# Mutations at the interface of a helical minibinder with YraA

The target was the putative cysteine protease YraA: MKKRIAILATNGFEESELKSPKEYLENEGWTADIVSLKAGTIKAWSDGNWSNEYKVDVVLNEAKSENYDALMLPGGVINPDQLRREEQAVNFVRDFFQSKKPVAAICHGPQILVDADVLKGRRVTSFSSIKNDLKNAGAFWEDSEVVVDNGLVTSRNPDDLPAFNKKMVEEIREGKHDSQSV

The starting binder had 63 residues: NEREREEADLRWDLTERKKQKAALEEYKAANPGGSPEVDRDIELMEEQIALVKEDIRKLEAQQ

The predicted pose of the binder on its target:
């Protein structure tokens, strides 16, 4: 079944954490759109420097969460900080949880989930610098290469990408899953 | 241990934010016509640097 995934990112995203999952999703025969705040391009961060530019496929104010089967949130330092300040970005993220759709987030990417207020009782991991933010938002944080909690897939850093990508695809294939069968 | 990893990750975040701020400041210096967007990004980095420093301070106080 063909899937359409939203990758929500802006400038300063960690390049490997967008590029690797996007390629992995596309290798499944699925569509992975870069959704961002503005039309044009977003600029990656890699190895302590600005890196390549990536075309924005859909501007957030024109994006409809109902058109997507899943959400993926790459990390980077400035990227999640910028996204979490935008009410429209936070609402877009929250919609995926309200619709019980898979969400995959890596590194600092889970930071916006605090603002979406979707972490109470959830099992997660992340880059450990944001651990206390996630715990204060009600999550159970684990130091693991990947944590899967009922459609929510999280990982810590680029070294975890193989496990992250595998579990992300598995959850997306399942679709709206165990929480829907209650 | 987990605390040592958290402190190292916080210090990594601080270093990366300082690098990104410096890159934005270099761009601004090379383009004196200005950009409100670049100015806002620099301010965001300054705010986040201060927050990370405070998180490091809190972690050190737990020793």
């Amino acid at each position: 079944m063909k899937k359409r995934i939203a990758i929500l990112a802006t400038n300063g995203f960690e390049e490997s954490e967008l590029k690797s999952p996007k390629e992995y999703l596309e290798n499944e025969g699925w569509t992975a759109d870069i959704v961002s705040l503005k039309a044009g391009t977003i600029k990656a961060w890699s190895d302590g420097n600005w890196s390549n530019e990536y075309k924005v496929d859909v501007v957030l104010n024109e994006a409809k969460s109902e058109n997507y089967d899943a959400l993926m949130l790459p990390g980077g330092v400035i990227n999640p900080d910028q996204l979490r300040r935008e009410e429209q970005a936070v609402n877009f993220v929250r919609d995926f949880f309200q619709s019980k759709k898979p969400v995959a987030a890596i590194c600092h990417g889970p930071q916006i989930l605090v603002d979406a207020d979707v972490l109470k009782g959830r099992r997660v991991t992340s880059f450990s610098s944001i651990k206390n933010d996630l715990k204060n938002a009600g999550a159970f944080w684990e130091d693991s290469e990947v944590v899967v909690d009922n459609g929510l897939v999280t990982s810590r850093n680029p070294d975890d990408l193989p496990a992250f990508n595998k579990k992300m695809v598995e959850e997306i294939r399942e679709g709206k899953h165990d929480s829907q069968s209650v | 241990n987990e605390r040592e990893r958290e402190e190292a990750d916080l210090r990594w975040d601080l270093t990366e934010r300082k690098k990104q701020k410096a890159a934005l400041e270099e761009y601004k210096a090379a383009n004196p016509g200005g950009s409100p967007e670049v100015d806002r990004d620099i301010e965001l980095m300054e705010e986040q640097i201060a927050l990370v420093k405070e998180d490091i301070r809190k972690l050190e106080a737990q020793q």

The binder laid two helices across the site. Helix 1 ran from the target's Lys131 and Asn132, past Phe127, Ser128, Ser129 and His108, to Trp45 and Trp50. Helix 2 covered the target's Ile78 and the polar Asp81, Gln82 and Arg85, and also reached Lys38.

All structures and binding outcomes here were predicted, with no measurements behind them. In each round, a mutated binder was compared with the parent sequence, meaning the best design up to that point.

## Round 1: alanine in place of Asp13 and Glu26

Alanine in place of both Asp13 and Glu26, on helix 1, was predicted to weaken binding. Asp13 had hydrogen-bonded to the target's His108 and Ser129 and rested against Phe127, whereas Glu26 had no stable contact. The variant could not be placed reliably on the target and was discarded. Loss of the aspartate's bonds was the likelier cause, although neither mutation was tested alone.

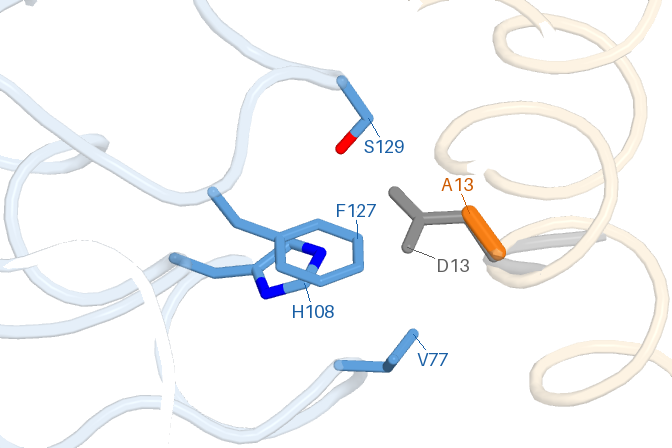
Alanine (new, orange) in place of Asp13 (old, gray), overlaid on the parent's pose, with target Val77, His108, Phe127 and Ser129 in blue. Throughout, dashed lines are the polar contacts of just the one model drawn; the text counts only contacts that most of the models share.

## Round 2: serine in place of Glu16

Serine in place of Glu16, on helix 1, left predicted affinity essentially unchanged and was not adopted. The glutamate's hydrogen bond to target Trp45 gave way to a glancing contact with Val77, and binder Leu44 lost touch with target Gln82. Neither lost contact appeared essential.

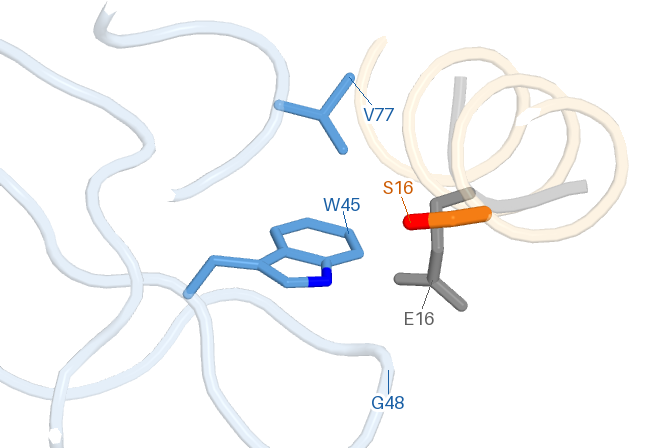
Serine in place of Glu16, with target Trp45, Gly48 and Val77.

## Round 3: arginine in place of Glu6, proline in place of Leu44

With arginine in place of Glu6 and proline in place of Leu44, the variant was about level with the parent sequence by the score and was not kept. On helix 1, Glu6 had formed a salt bridge with target Lys131 and a hydrogen bond with Asn132; arginine only grazed Ser128, Ser129 and Asn132. On helix 2, proline kept the leucine's contact with target Arg85 but lost Ile78 and Gln82. The contacts did not explain why these losses were tolerated.

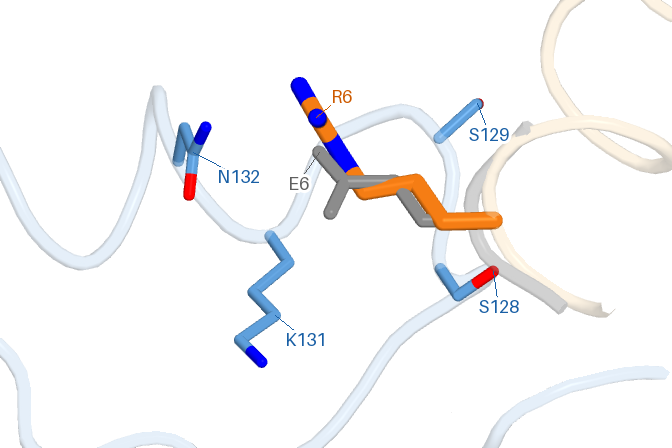
Arginine in place of Glu6, with target Ser128, Ser129, Lys131 and Asn132.

## Round 4: tyrosine in place of Glu6

Tyrosine in place of Glu6 was expected to enhance affinity greatly. It gave up the salt bridge to target Lys131 but preserved the hydrogen bond to Asn132 and lay against Ser128, Ser129 and Lys131. A broad, uncharged side chain that could still hydrogen-bond probably suited this patch better than a carboxylate, which is costly to withdraw from water. Tyr6 entered the parent sequence.

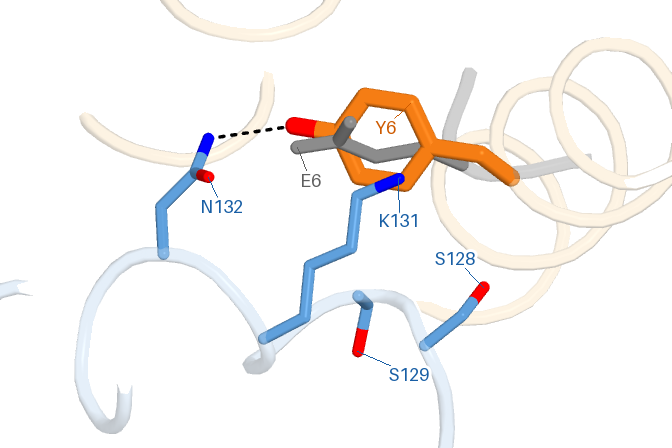
Tyrosine in place of Glu6, with target Ser128, Ser129, Lys131 and Asn132.

## Round 5: glutamine in place of Glu37

Glutamine in place of Glu37, on helix 2, made the design less likely to bind, by the model. The glutamate had formed a salt bridge with target Lys38, while the amide found no lasting partner. Because the two side chains are nearly the same size, the charge was probably what mattered, and Glu37 stayed.

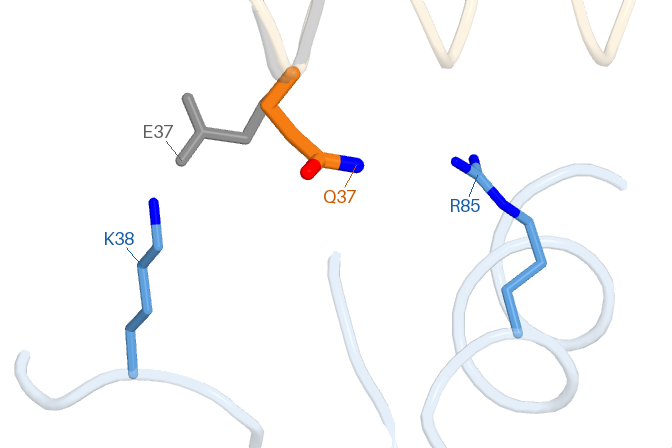
Glutamine in place of Glu37, with target Lys38 and Arg85.

## Round 6: tryptophan in place of Tyr6, histidine in place of Ala23

Tryptophan in place of Tyr6, together with histidine in place of Ala23, was far inferior by the score and was rejected. Tryptophan hydrogen-bonded to the backbone of target Ser128 but lacked the tyrosine's bond to Asn132 and its packing against Ser129. Further along helix 1, Ala23 had fitted against target Trp45 and Trp50, whereas histidine merely brushed Trp45 and Asn49.

Binder Gln20 also lost its hydrogen bond to the backbone of target Ile78, and binder Asp55 approached the like-charged target Asp133. The added bulk may have shifted the binder, but the effect could not be assigned to either mutation.

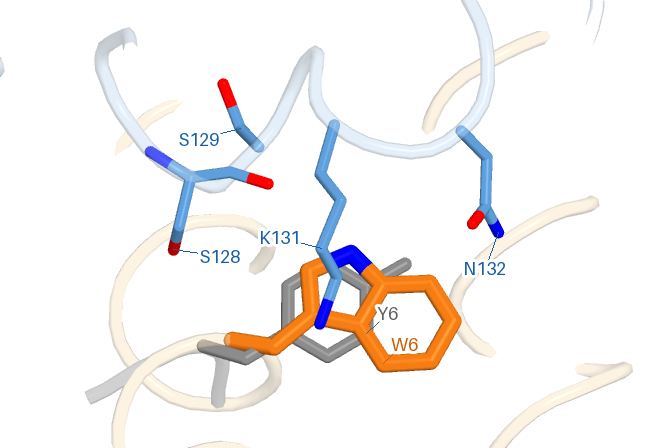
Tryptophan in place of Tyr6, with target Ser128, Ser129, Lys131 and Asn132.

## Round 7: glutamate in place of Asp41

Glutamate in place of Asp41, on helix 2, was expected to reduce affinity. The hydrogen bond to target Gln82 survived, but packing against Ile78 did not. Binder Ala23 and Leu44 also parted from target Trp50 and Asp81, respectively. With the charge unchanged, the extra methylene seemed to disturb a close fit, and the parent sequence kept Asp41.

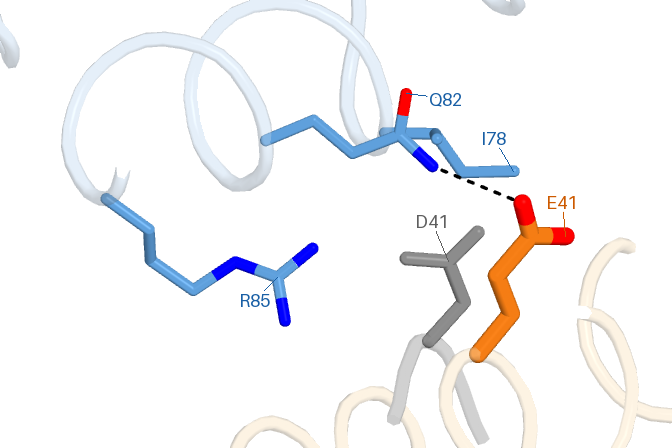
Glutamate in place of Asp41, with target Ile78, Gln82 and Arg85.

## Round 8: proline in place of Arg40, glutamate in place of Asp41

Combining proline in place of Arg40 with glutamate in place of Asp41 was predicted to weaken binding, and neither was kept. Proline removed a positive charge near target Arg85 and made no steady contact itself. Glu41 again held target Gln82 without Ile78, while binder Ala23 lost target Trp50 and binder Glu37 lost its salt bridge to target Lys38. Any relief from repulsion was perhaps outweighed by the longer acid or by proline's tendency to distort a helix.

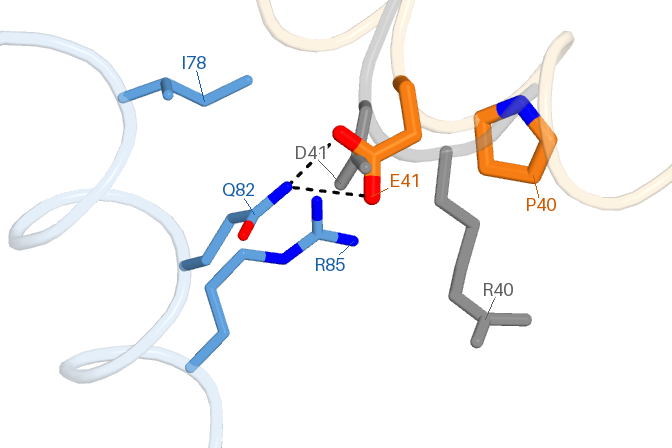
Proline in place of Arg40 and glutamate in place of Asp41, with target Ile78, Gln82 and Arg85.

## Round 9: glutamate in place of Gln20

With glutamate in place of Gln20, on helix 1, the design was much less likely to bind, by the model, and was dropped. Glutamine had sat among target Trp45, Val77 and Ile78, hydrogen-bonded to the Ile78 backbone. Glutamate lost that bond and the Val77 contact. Binder Ala23 also left both target tryptophans, and binder Leu44 left target Asp81. Burying a charge in this largely nonpolar patch was a plausible cause.

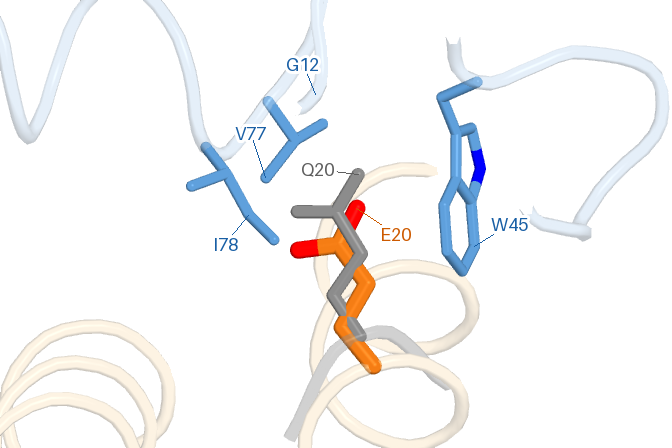
Glutamate in place of Gln20, with target Gly12, Trp45, Val77 and Ile78.

## Round 10: methionine in place of Gln20

Methionine in place of Gln20 was predicted to strengthen binding. It packed against target Trp45, Val77 and Ile78 without the glutamine's hydrogen bond, while binder Arg17 gained a bond to the backbone of target Val77. A flexible, nonpolar chain apparently suited the patch, suggesting that glutamate had suffered more from its charge than from the missing bond. Met20 was carried forward.

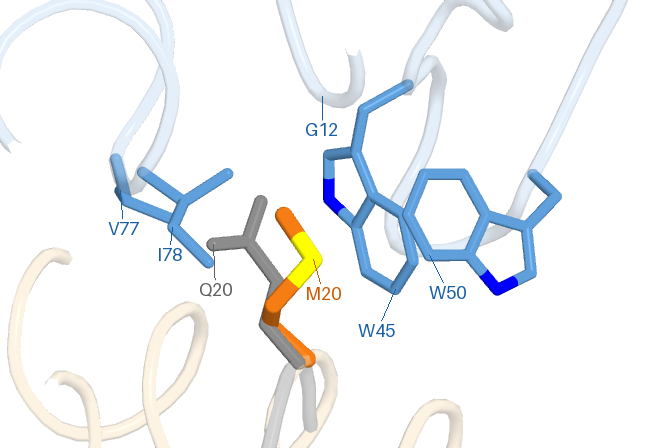
Methionine in place of Gln20, with target Trp45, Trp50, Val77 and Ile78.

## Round 11: alanine in place of Glu54

Alanine in place of Glu54 made no appreciable difference to expected affinity. Neither residue at this helix 2 position consistently touched the target, and the parent sequence stood.

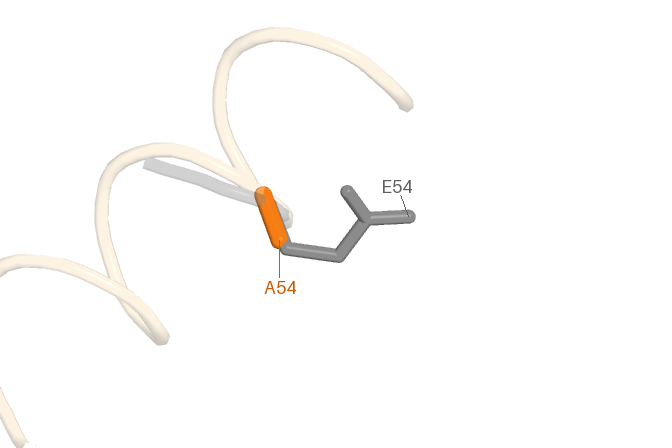
Alanine in place of Glu54, with no target residue near enough to draw.

## Round 12: lysine in place of Leu44

Lysine in place of Leu44 was inferior by the score and was set aside. Leucine had covered target Ile78, Asp81 and Gln82, whereas lysine scarcely reached Arg85. Proline had shed packing here without an evident penalty, albeit alongside another mutation, so a positive charge near target Arg85 may have been the added liability.

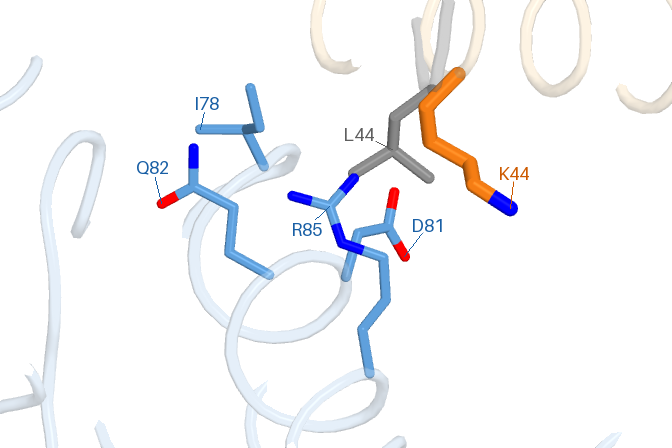
Lysine in place of Leu44, with target Ile78, Asp81, Gln82 and Arg85.

## Round 13: arginine in place of Glu16

Arginine in place of Glu16 was expected to reduce affinity, so the glutamate remained. Arginine retained contact with target Val77 but lost the hydrogen bond to Trp45. Serine had lost that bond harmlessly, which pointed instead to arginine's size or positive charge.

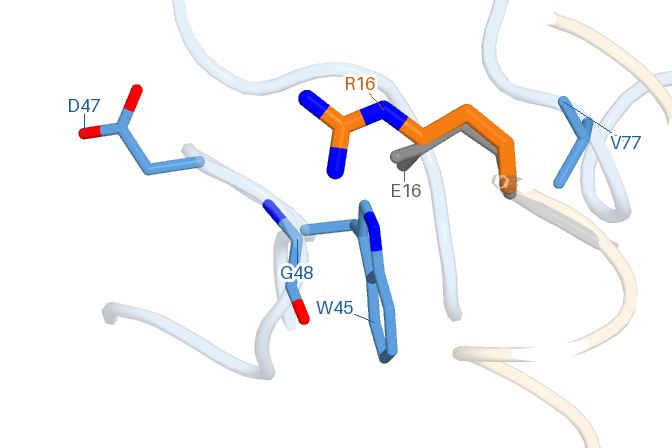
Arginine in place of Glu16, with target Trp45, Asp47, Gly48 and Val77.

## Round 14: aspartate in place of Tyr27, leucine in place of Gln48

Aspartate in place of Tyr27, paired with leucine in place of Gln48, was superior by the score, and both joined the parent sequence. On helix 1, Asp27 hydrogen-bonded to target Trp50, where tyrosine had made no persistent contact. On helix 2, Leu48 kept the glutamine's contact with target Asp81 and added Ile78.

Binder Arg5 and Trp12 gained packing against target Asp143 and Val77, respectively, while binder Asp13 lost its packing against target Ser129. The new hydrogen bond and the fuller nonpolar cover could each have helped, but their shares were not separated.

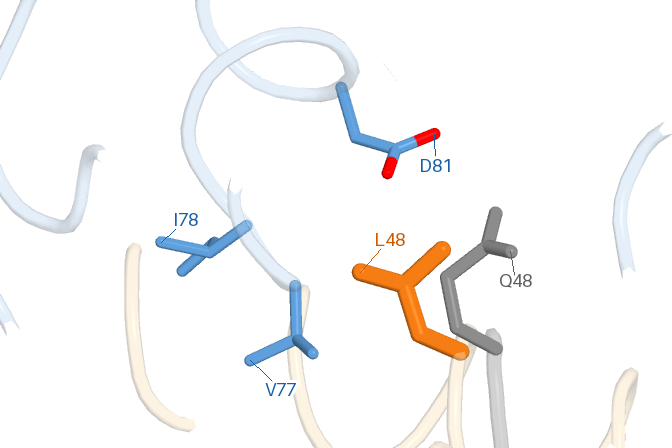
Leucine in place of Gln48, with target Val77, Ile78 and Asp81.

## Round 15: valine in place of Leu59

Valine in place of Leu59 left the design about as likely to bind, by the model, and was not retained. Near the end of helix 2, neither side chain had a regular partner on the target.

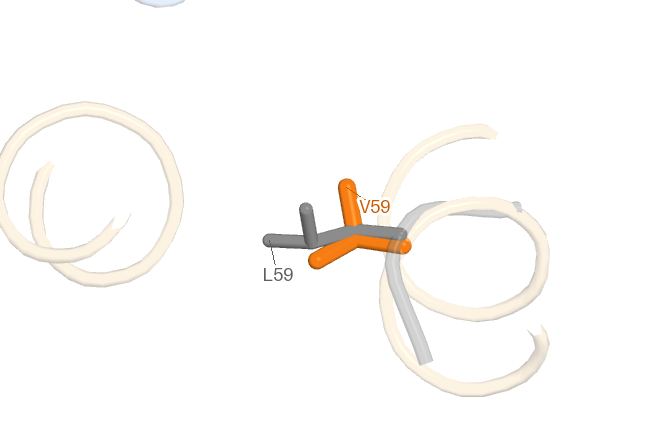
Valine in place of Leu59, with no target residue near enough to draw.

## Round 16: asparagine in place of Tyr6

Asparagine in place of Tyr6 was predicted to leave binding about the same, and Tyr6 stayed. Hydrogen bonds to target Ser128, including its backbone, replaced the ring's packing and the bond to Asn132. An aromatic ring therefore seemed dispensable if a smaller neutral residue could make suitable polar contacts.

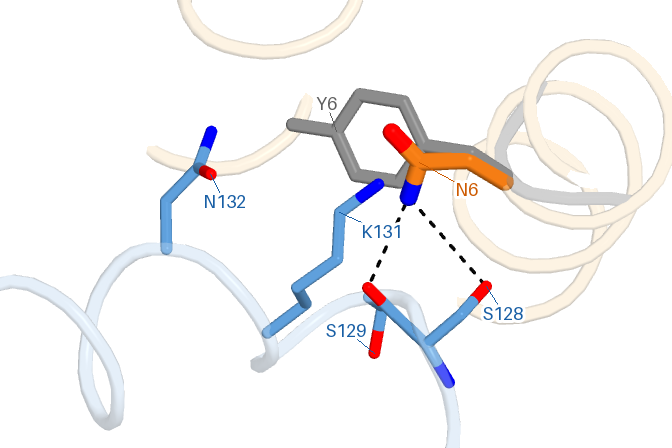
Asparagine in place of Tyr6, with target Ser128, Ser129, Lys131 and Asn132.

## The resulting design

The best design overall was the one from round 14: NERERYEADLRWDLTERKKMKAALEEDKAANPGGSPEVDRDIELMEELIALVKEDIRKLEAQQ

It carried Tyr6, Met20, Asp27 and Leu48. It was far superior to the starting binder by the score, and its interface was predicted with confidence.

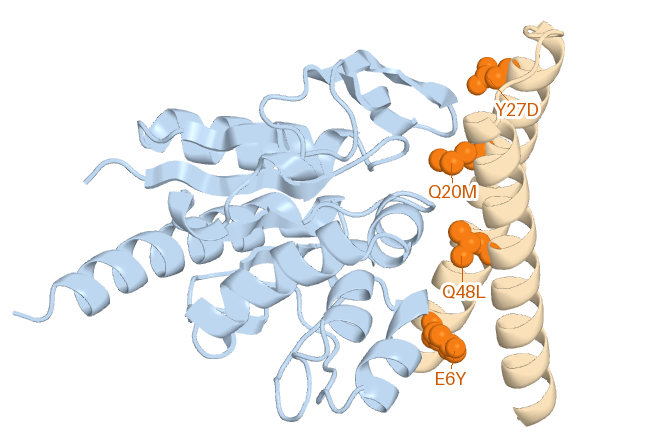
The whole final complex, with the target pale blue, the binder pale orange and side chains that differ from the start as orange spheres.

## What the predictions favored

The predictions favored nonpolar cover for the target's Trp45, Trp50, Val77 and Ile78. The binder supplied it through methionine at position 20, a small alanine at 23 and leucines at 44 and 48, although the evidence for 23 and 48 came from paired mutations. At binder position 6, a neutral hydrogen-bonding residue, tyrosine or asparagine, suited the patch around target Ser128.

Binder acids were favored where they had specific partners on the target: Asp13 with His108 and Ser129, Glu37 with Lys38, the short Asp41 with Gln82, and possibly Asp27 with Trp50. The single changes at 54 and 59, away from the interface, mattered little.

The predictions argued against a negative charge at binder position 20, arginine at 16, lysine at 44, a longer acid at 41 and loss of the charge at 37. They also strongly disfavored adding bulk at 6 and 23 together.